Antibody variants against Shewanella ThiS

The target is the sulfur carrier protein ThiS from Shewanella: MITIKFNGLQEQVGHNPSLLQLIESKEINPKTVALVLNEQVVPRSRWAQIECQDSDKIDIFSAVAGG

The starting antibody Fv, numbered sequentially along each chain, is: VH: QVQLVQSGAEVKKPGASVKVSCKAFGYTFLDYILHWVRQAPGQGLEWVGWILPLLGKTNYAQKFQGRVTMTRDTSISTAYMELSRLRSDDTAVYYCARRLNFGDDLAIWGQGTMVTVSS VL: DIQMTQSPSSVSASVGDRVTIACRASESISKYLNWYQQRPGKAPQLLIYATSKLQSGVPSRFSGSGSGTDFTLTINSLQPEDFATYYCQQTKSDPYTFGGGTKLEIK

Here is the predicted structure of the unmutated complex.
């Protein structure tokens, strides 16, 4: 179990999920959002390869106007 | 080398506005949240807010909500903080800062911009 | 807002001394706490993040500990360049508040 901060709220998740797994577990359409990990934008092509670590801060923003 | 370079000192009267700039060098400006922090003379540090340059998304401390506006010009890799309806207690050095890499926190700071508000 | 209380507000010490600075949060901030050093006329510099992780390039004489509400910065064997003001900051929730600072002066 690790603890992350997702959109400002602490939650526990198991076994260091990938960013993609985390997004899918939230039922978020990956194509509609930008993901910011520890204040750095992570492109969607990298989400499957990056695993969440303890104390990670993940913020999701709508990318409706392009981006 | 990664650095943040801020605009020069400003002197303003109460009721006026000030706009401080922060130009980024040596990194992809769009990709990193940029924070603004101020420090009144002889006082501690106070967080003002942040901007995500990619989207122009901002978050402000409640104390400044309604008086602060953070923007950016992506073509020149520059962020701005504008503070309106200035009061004497807004006199401070204003800093921009960002995280260096994953796992680091506010590790890169601009040199600071002194804003003096006097009647 | 989460209030951060530092103590002491100032301390006098000599080169070679061990100094401990305390920071207390008004509610649990888990381990989301940073320490900064600020020399006169300069911008702050990050020393420690996530309570105990040293920023790259920071000498090992600096260490941080704590969790929840009570945190400590320790400087072992003070050097002349360590005389500065130190700030803690919580990064659990907006606004990311700072402590009031601790000025470390040469005795």
């Amino acid at each position: 179990m690790i603890t992350i901060k997702f959109n400002g709220l602490q939650e526990q998740v198991g076994h260091n999920p990938s960013l993609l797994q985390l997004i899918e577990s939230k039922e978020i359409n990956p194509k509609t959002v930008a993901l910011v990990l520890n204040e750095q934008v992570v492109p969607r092509s990298r989400w499957a390869q990056i695993e969440c670590q303890d104390s990670d801060k993940i913020d999701i923003f709508s990318a409706v106007a392009g981006g | 080398q990664v650095q943040l370079v801020q605009s020069g000192a400003e002197v303003k009267k109460p009721g006026a506005s000030v706009k401080v700039s922060c130009k980024a060098f040596g990194y992809t400006f769009l990709d990193y949240i940029l924070h603004w922090v101020r420090q009144a003379p002889g006082q501690g540090l106070e967080w003002v807010g942040w901007i995500l340059p990619l989207l122009g998304k901002t978050n402000y401390a409640q104390k400044f909500q309604g008086r602060v506006t953070m923007t950016r010009d992506t073509s020149i890799s520059t962020a701005y903080m504008e503070l309106s309806r200035l009061r004497s207690d807004d006199t401070a050095v204003y800093y921009c800062a960002r995280r260096l890499n994953f796992g680091d926190d506010l590790a890169i700071w601009g040199q600071g911009t002194m804003v003096t508000v006097s009647s | 807002d989460i209030q951060m209380t530092q103590s002491p507000s100032s301390v006098s010490a000599s080169v070679g001394d061990r100094v401990t600075i305390a920071c207390r949060a008004s509610e649990s901030i888990s381990k989301y706490l940073n320490w900064y050093q600020q020399r006169p006329g300069k911008a702050p510099q990050l020393l420690i993040y996530a309570t105990s992780k040293l920023q790259s390039g920071v000498p090992s004489r600096f260490s941080g500990s704590g969790s929840g509400t009570d945190f400590t910065l320790t400087i072992n064997s003070l050097q002349p360049e360590d005389f500065a003001t130190y700030y803690c900051q919580q990064t659990k929730s907006d606004p990311y508040t700072f402590g009031g600072g601790t000025k470390l002066e040469i005795k």

Every structure and binding outcome here comes from prediction, and none has been measured.

Does heavy L30W improve binding over the starting design? No, predicted binding is on a par. The leucine in CDR-H1 only grazes target V41, and the much larger tryptophan does no more. The position seems to lie at the rim of the interface, where extra bulk finds little to rest against. The starting design remains the running best.

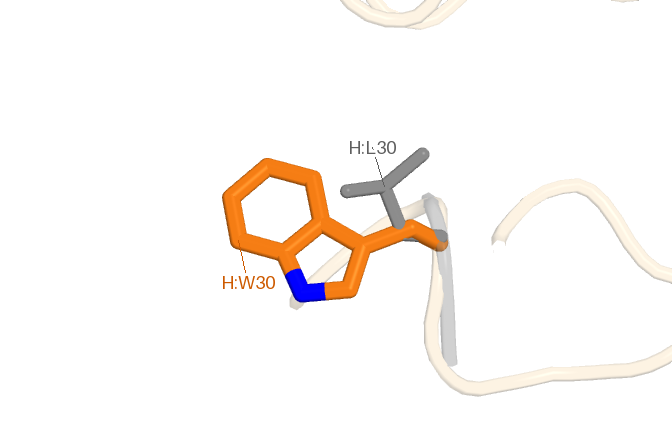
Heavy L30W is shown with the old side chain in gray and the new in orange, while target residues, blue in other close-ups, are too distant to appear. Dashes in these pictures mark polar contacts in a single prediction; the text counts only contacts that most of the models share.

Should the design with heavy I33Y and light Y32V bind worse than the running best? No, it should bind about the same. In CDR-H1, the tyrosine keeps the isoleucine's packing and backbone hydrogen bond with target E39, reaches target V36 and F61, and hydrogen-bonds to target D59. In CDR-L1, the valine gives up faint contacts with target I4, K5, Q10 and S55, and light T91 loses its backbone hydrogen bond to target K5. A gain on one chain may be cancelling a loss on the other. Neither edit is kept.

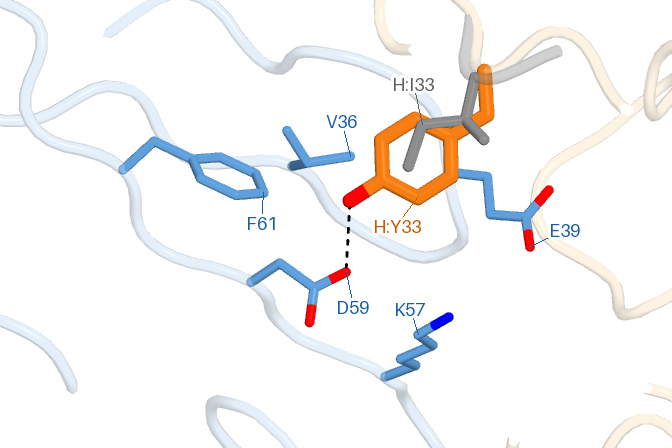
Heavy I33Y is shown with target V36, E39, K57, D59 and F61.

How does the design with heavy L55Y and light Y96R rank against the running best? Far below it in predicted binding. Heavy L55 in CDR-H2 brushes target A34, F61 and S62, while light Y96 in CDR-L3 hydrogen-bonds to target K57. The edited antibody cannot be placed reliably, so its contacts are unknown. Arginine might repel the target lysine, or tyrosine might crowd its neighbours. Both edits are dropped.

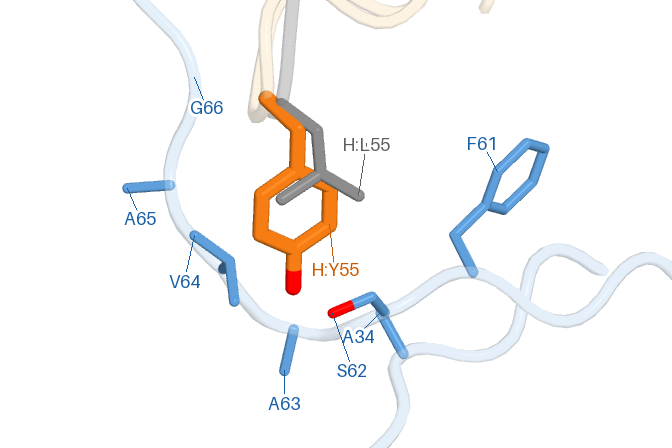
Heavy L55Y is shown with target A34 and F61 through G66.

How does heavy D31P change affinity? It is predicted to lower it sharply. Heavy D31 in CDR-H1 lies against target V41, and their backbones share a hydrogen bond. With proline, no dependable complex emerges. Proline lacks an amide hydrogen and restricts the backbone, so it plausibly disrupts this pairing with the target. The aspartate stays.

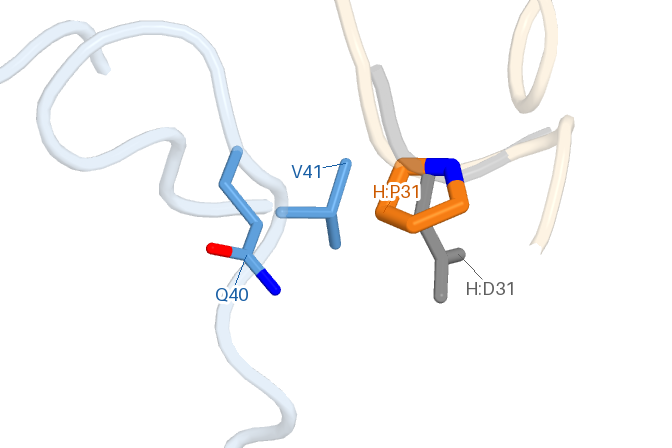
Heavy D31P is shown with target Q40 and V41.

What is the impact of heavy D31A with heavy I33K on binding? Strongly negative, by prediction. The original CDR-H1 residues pack and form backbone hydrogen bonds with target V41 and E39 respectively, whereas the new design has no trustworthy placement. Lysine might look like a partner for target E39, but the hydrophobic target V36 and F61 are also nearby, and burying a charge there could be costly. The alanine may contribute too, and neither edit is kept.

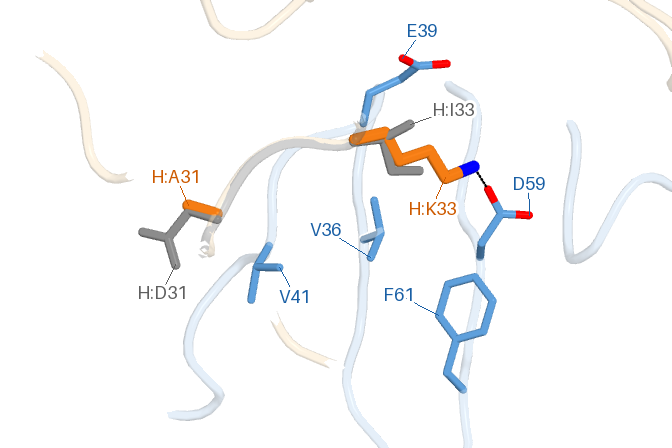
Heavy I33K and D31A are shown with target V36, E39, V41, D59 and F61.

Do heavy L54I and heavy F102T improve on the running best? No, modelled binding is much the same. In CDR-H2, the leucine rests against target V41, which the isoleucine only skims. In CDR-H3, the phenylalanine packs against target L37 and Q40, while the threonine makes no lasting contact. Losing this packing costs little, which suggests that neither contact is essential. The running best is unchanged.

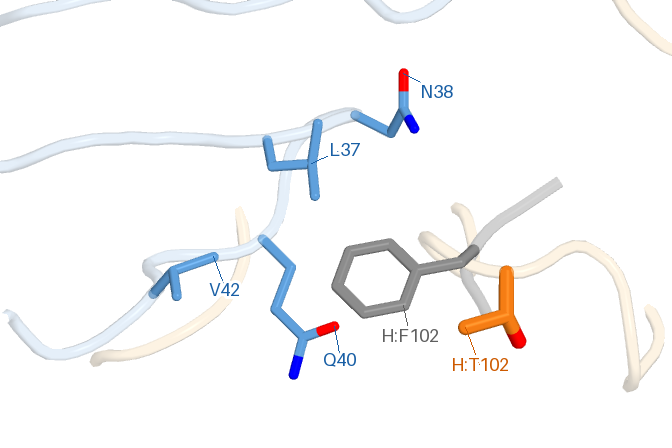
Heavy F102T is shown with target L37, N38, Q40 and V42.

Is the design with heavy F102P and light K92D expected to bind worse? No, it is expected to bind better. The proline gives up packing against target L37 and Q40. In CDR-L3, the aspartate keeps the backbone hydrogen bond to target K5 and adds a salt bridge with it. Light Y32 also settles against target K57, while light T91 loses its bond to target K5. Replacing a positive charge with a negative one beside a target lysine is an appealing explanation, though proline may also help by stiffening CDR-H3. Both edits enter the running best.

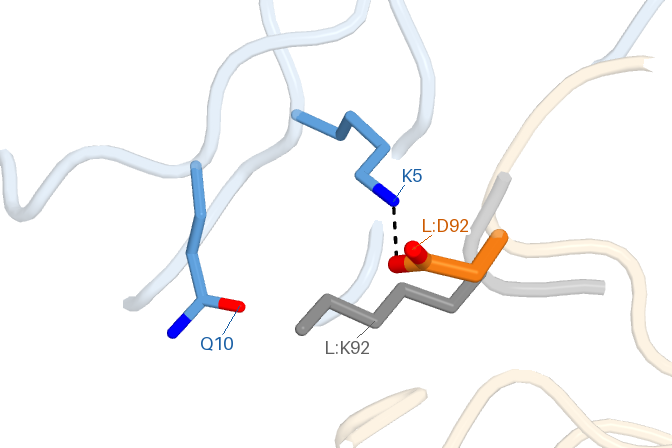
Light K92D is shown with target K5 and Q10.

Where does the design with heavy K57I and light Y96F rank? Level with the running best in predicted binding. Isoleucine in CDR-H2 packs against target F61 as the lysine does, so this contact appears to need hydrocarbon more than charge. Light Y96 only grazes target K57 in the running best, and phenylalanine loses even that. Heavy L52 and L55 also lose their packing against target V36 and F61 respectively, at no evident net cost. Neither edit is carried forward.

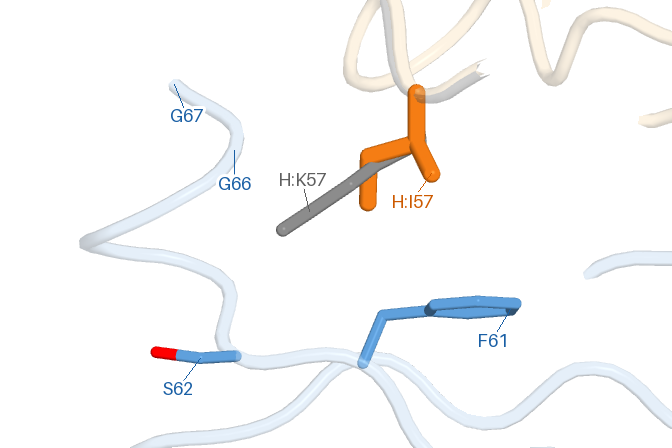
Heavy K57I is shown with target F61, S62, G66 and G67.

What do heavy L55Q and light K31Y do to affinity? They lower predicted affinity greatly. In the running best, heavy L55 lies against target F61, and light K31 in CDR-L1 forms a salt bridge with target D54 and a hydrogen bond to target S55. The new design yields no reliable binding geometry. It makes a hydrophobic contact residue polar and removes one half of a charge pair, and either change could matter. Both are dropped.

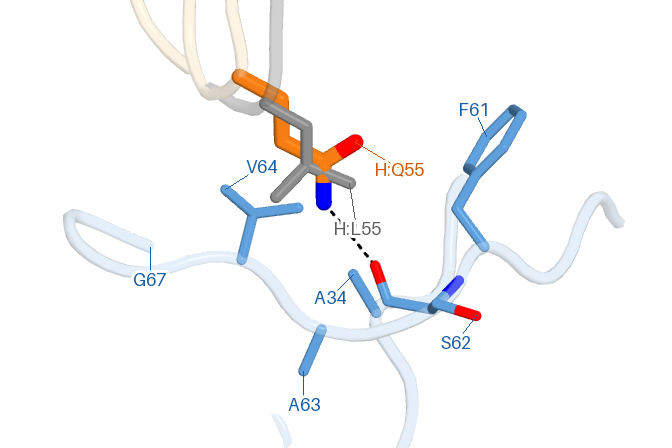
Heavy L55Q is shown with target A34, F61, S62, A63, V64 and G67.

How would you describe the effect of light K31A with light D92Y on binding? Negligible, according to the prediction. The alanine loses the salt bridge to target D54 and only brushes target S55. The tyrosine trades the salt bridge with target K5 for packing against it, keeping the backbone bond. New hydrogen bonds, from light S30 to target Q10 and from light Y32 to the backbone of target K5, may compensate. Both salt bridges thus seem replaceable, but the running best stays as it is.

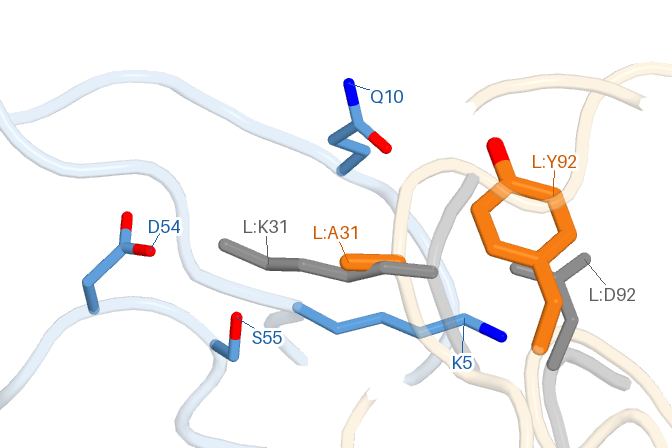
Light D92Y and K31A are shown with target K5, Q10, D54 and S55.

Does binding improve with heavy L52H and heavy R99H? No, predicted binding declines steeply. Heavy L52 in CDR-H2 sits against target V36 and F61. Heavy R99 in CDR-H3 packs and forms a salt bridge with target E39, although it also lies near the positive target K57. With the two histidines, the complex is too uncertain to read. A polar ring may suit the leucine's hydrophobic patch poorly, but the edits cannot be separated here. Neither is kept.

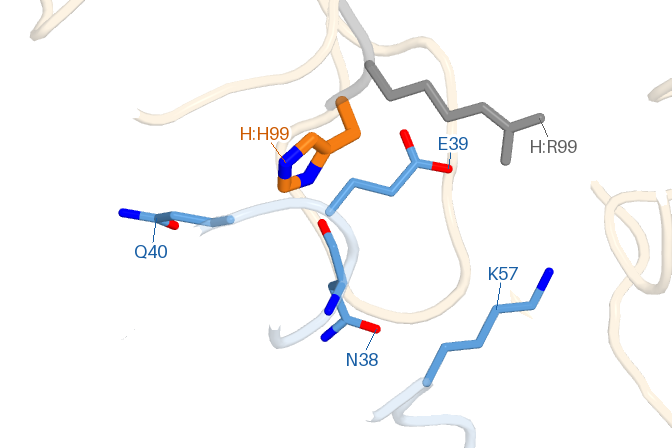
Heavy R99H is shown with target N38, E39, Q40 and K57.

Should heavy Y32F with light K53S weaken binding? No, this design is predicted to bind better. The phenylalanine in CDR-H1 keeps the ring against target Q40 but loses the tyrosine's hydrogen bond to it. Light position 53 in CDR-L2 has no stable target contact before or after. Elsewhere, light Y32 gains a hydrogen bond to the backbone of target K5. These contacts do not clearly explain the gain. Both edits are carried forward.

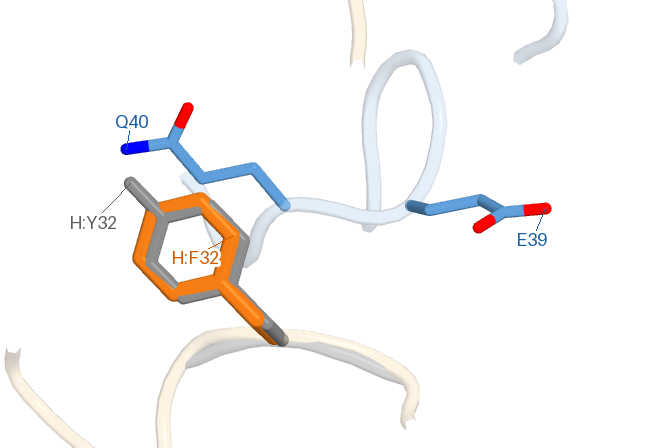
Heavy Y32F is shown with target E39 and Q40.

How should the design with heavy L55W and heavy R99Q be ranked? Below the running best in computed binding. The tryptophan extends the leucine's contact with target F61 to target A34, S62 and A63, and light S30 gains a hydrogen bond to target Q10. The glutamine loses the arginine's packing and salt bridge with target E39, merely skimming target N38, E39 and Q40. Either edit could be responsible, and broader packing at one site evidently guarantees nothing. Both are dropped.

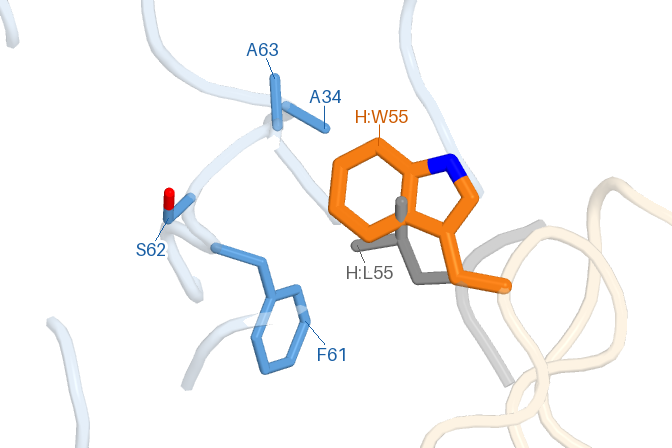
Heavy L55W is shown with target A34, F61, S62 and A63.

How does heavy R99W alter affinity? It is predicted to raise it. The tryptophan makes only glancing contact with target E39, the salt bridge is gone, and heavy L55 loses its packing against target F61. However, the edit also removes a positive charge from beside target K57. Relief of that repulsion may help, but histidine and glutamine would relieve it too and appear in poorer designs, so either their partner edits outweigh the benefit or the large ring matters as well. Heavy W99 joins the running best.

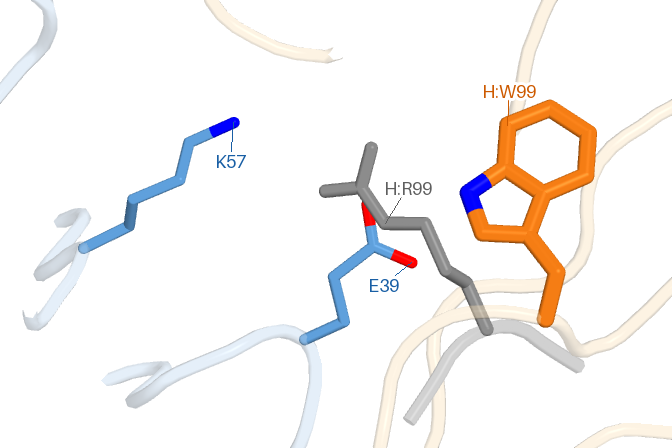
Heavy R99W is shown with target E39 and K57.

What impact do heavy P102F and light T91D have on binding? A negative one, as modelled. The phenylalanine packs against target N38 where the proline has no steady contact, but neighbouring heavy N101 loses its hydrogen bond to target Q40. In CDR-L3, the aspartate keeps the threonine's backbone bond to target K57 without gaining a salt bridge. A shifted CDR-H3 or an unpaired charge could account for the decline. Neither edit is kept.

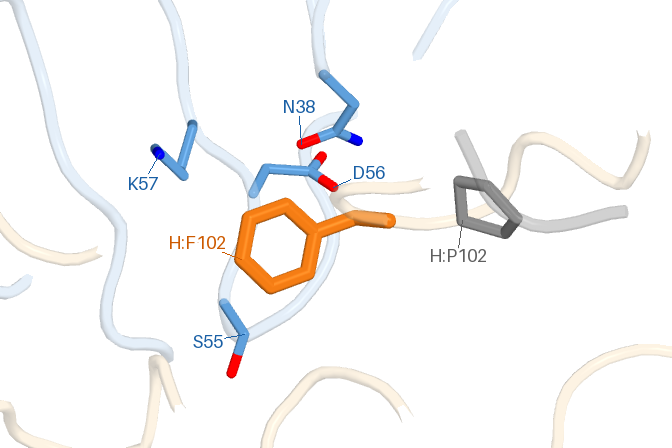
Heavy P102F is shown with target N38, S55, D56 and K57, with the old binder laid onto the new pose.

Does the design with heavy I33Y and light S30F bind better than the running best? Yes, predicted binding improves. The tyrosine preserves the isoleucine's contacts with target V36 and E39, including the backbone bond, and adds packing against target F61 and a hydrogen bond to target D59. In CDR-L1, a serine that grazes target Q10 becomes a ring resting on target T3 and S55. Heavy L52 and L55 gain packing against target V41 and F61 respectively, while heavy H35 loses its packing against target E39. Heavy I33Y gives no net gain alongside light Y32V, but both partner and background differ here, so neither edit takes sole credit. Both are kept.

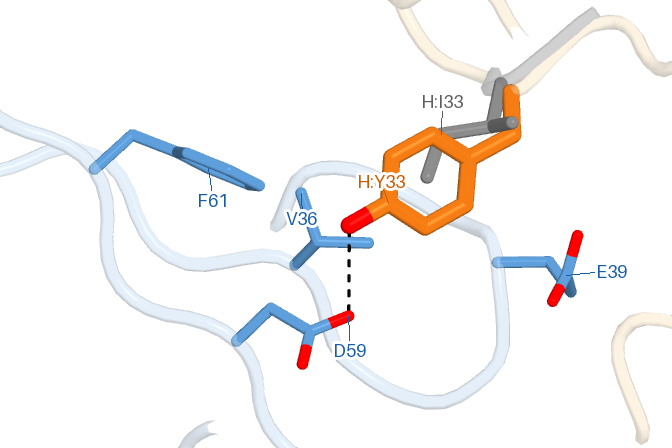
Heavy I33Y is shown with target V36, E39, D59 and F61.

The best design overall carries heavy Y32F, I33Y, R99W and F102P with light S30F, K53S and K92D. It ranks far above the start in predicted binding, and its interface is modelled with confidence. Its sequence is: VH: QVQLVQSGAEVKKPGASVKVSCKAFGYTFLDFYLHWVRQAPGQGLEWVGWILPLLGKTNYAQKFQGRVTMTRDTSISTAYMELSRLRSDDTAVYYCARWLNPGDDLAIWGQGTMVTVSS VL: DIQMTQSPSSVSASVGDRVTIACRASESIFKYLNWYQQRPGKAPQLLIYATSSLQSGVPSRFSGSGSGTDFTLTINSLQPEDFATYYCQQTDSDPYTFGGGTKLEIK

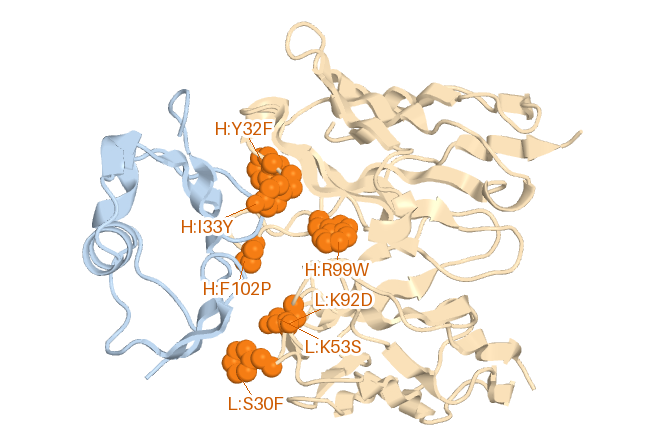
The final complex is shown with the target in pale blue, the binder in pale orange and the side chains that differ from the start as orange spheres.

The predictions favor a binder whose heavy positions 31 and 33 pair backbone to backbone with target V41 and E39. Phenylalanine at heavy 32 covers target Q40, and tyrosine at heavy 33 offers both a ring for target V36 and F61 and a hydroxyl for target D59. Heavy W50, L52, L54 and L55 supply hydrophobic cover for target V36, V41 and F61, while heavy H35 and N101 hydrogen-bond to target E39 and Q40. At heavy 99, near both target E39 and K57, tryptophan is preferred to arginine, the only gain traced to a single edit.

On the light chain, the favored design places aromatic rings at 30 and 32 against the surface formed by target T3, K5, S55 and K57. Light K31 and D92 complement the charges of target D54 and K5, although other contacts can apparently substitute. The predictions argue most directly against proline at heavy 31. With less certainty, since the edits come in pairs, they also discourage lysine at heavy 33, histidine at heavy 52, polar or bulky replacements for heavy L55, a return from proline to phenylalanine at heavy 102, and new charges at light 91 or 96.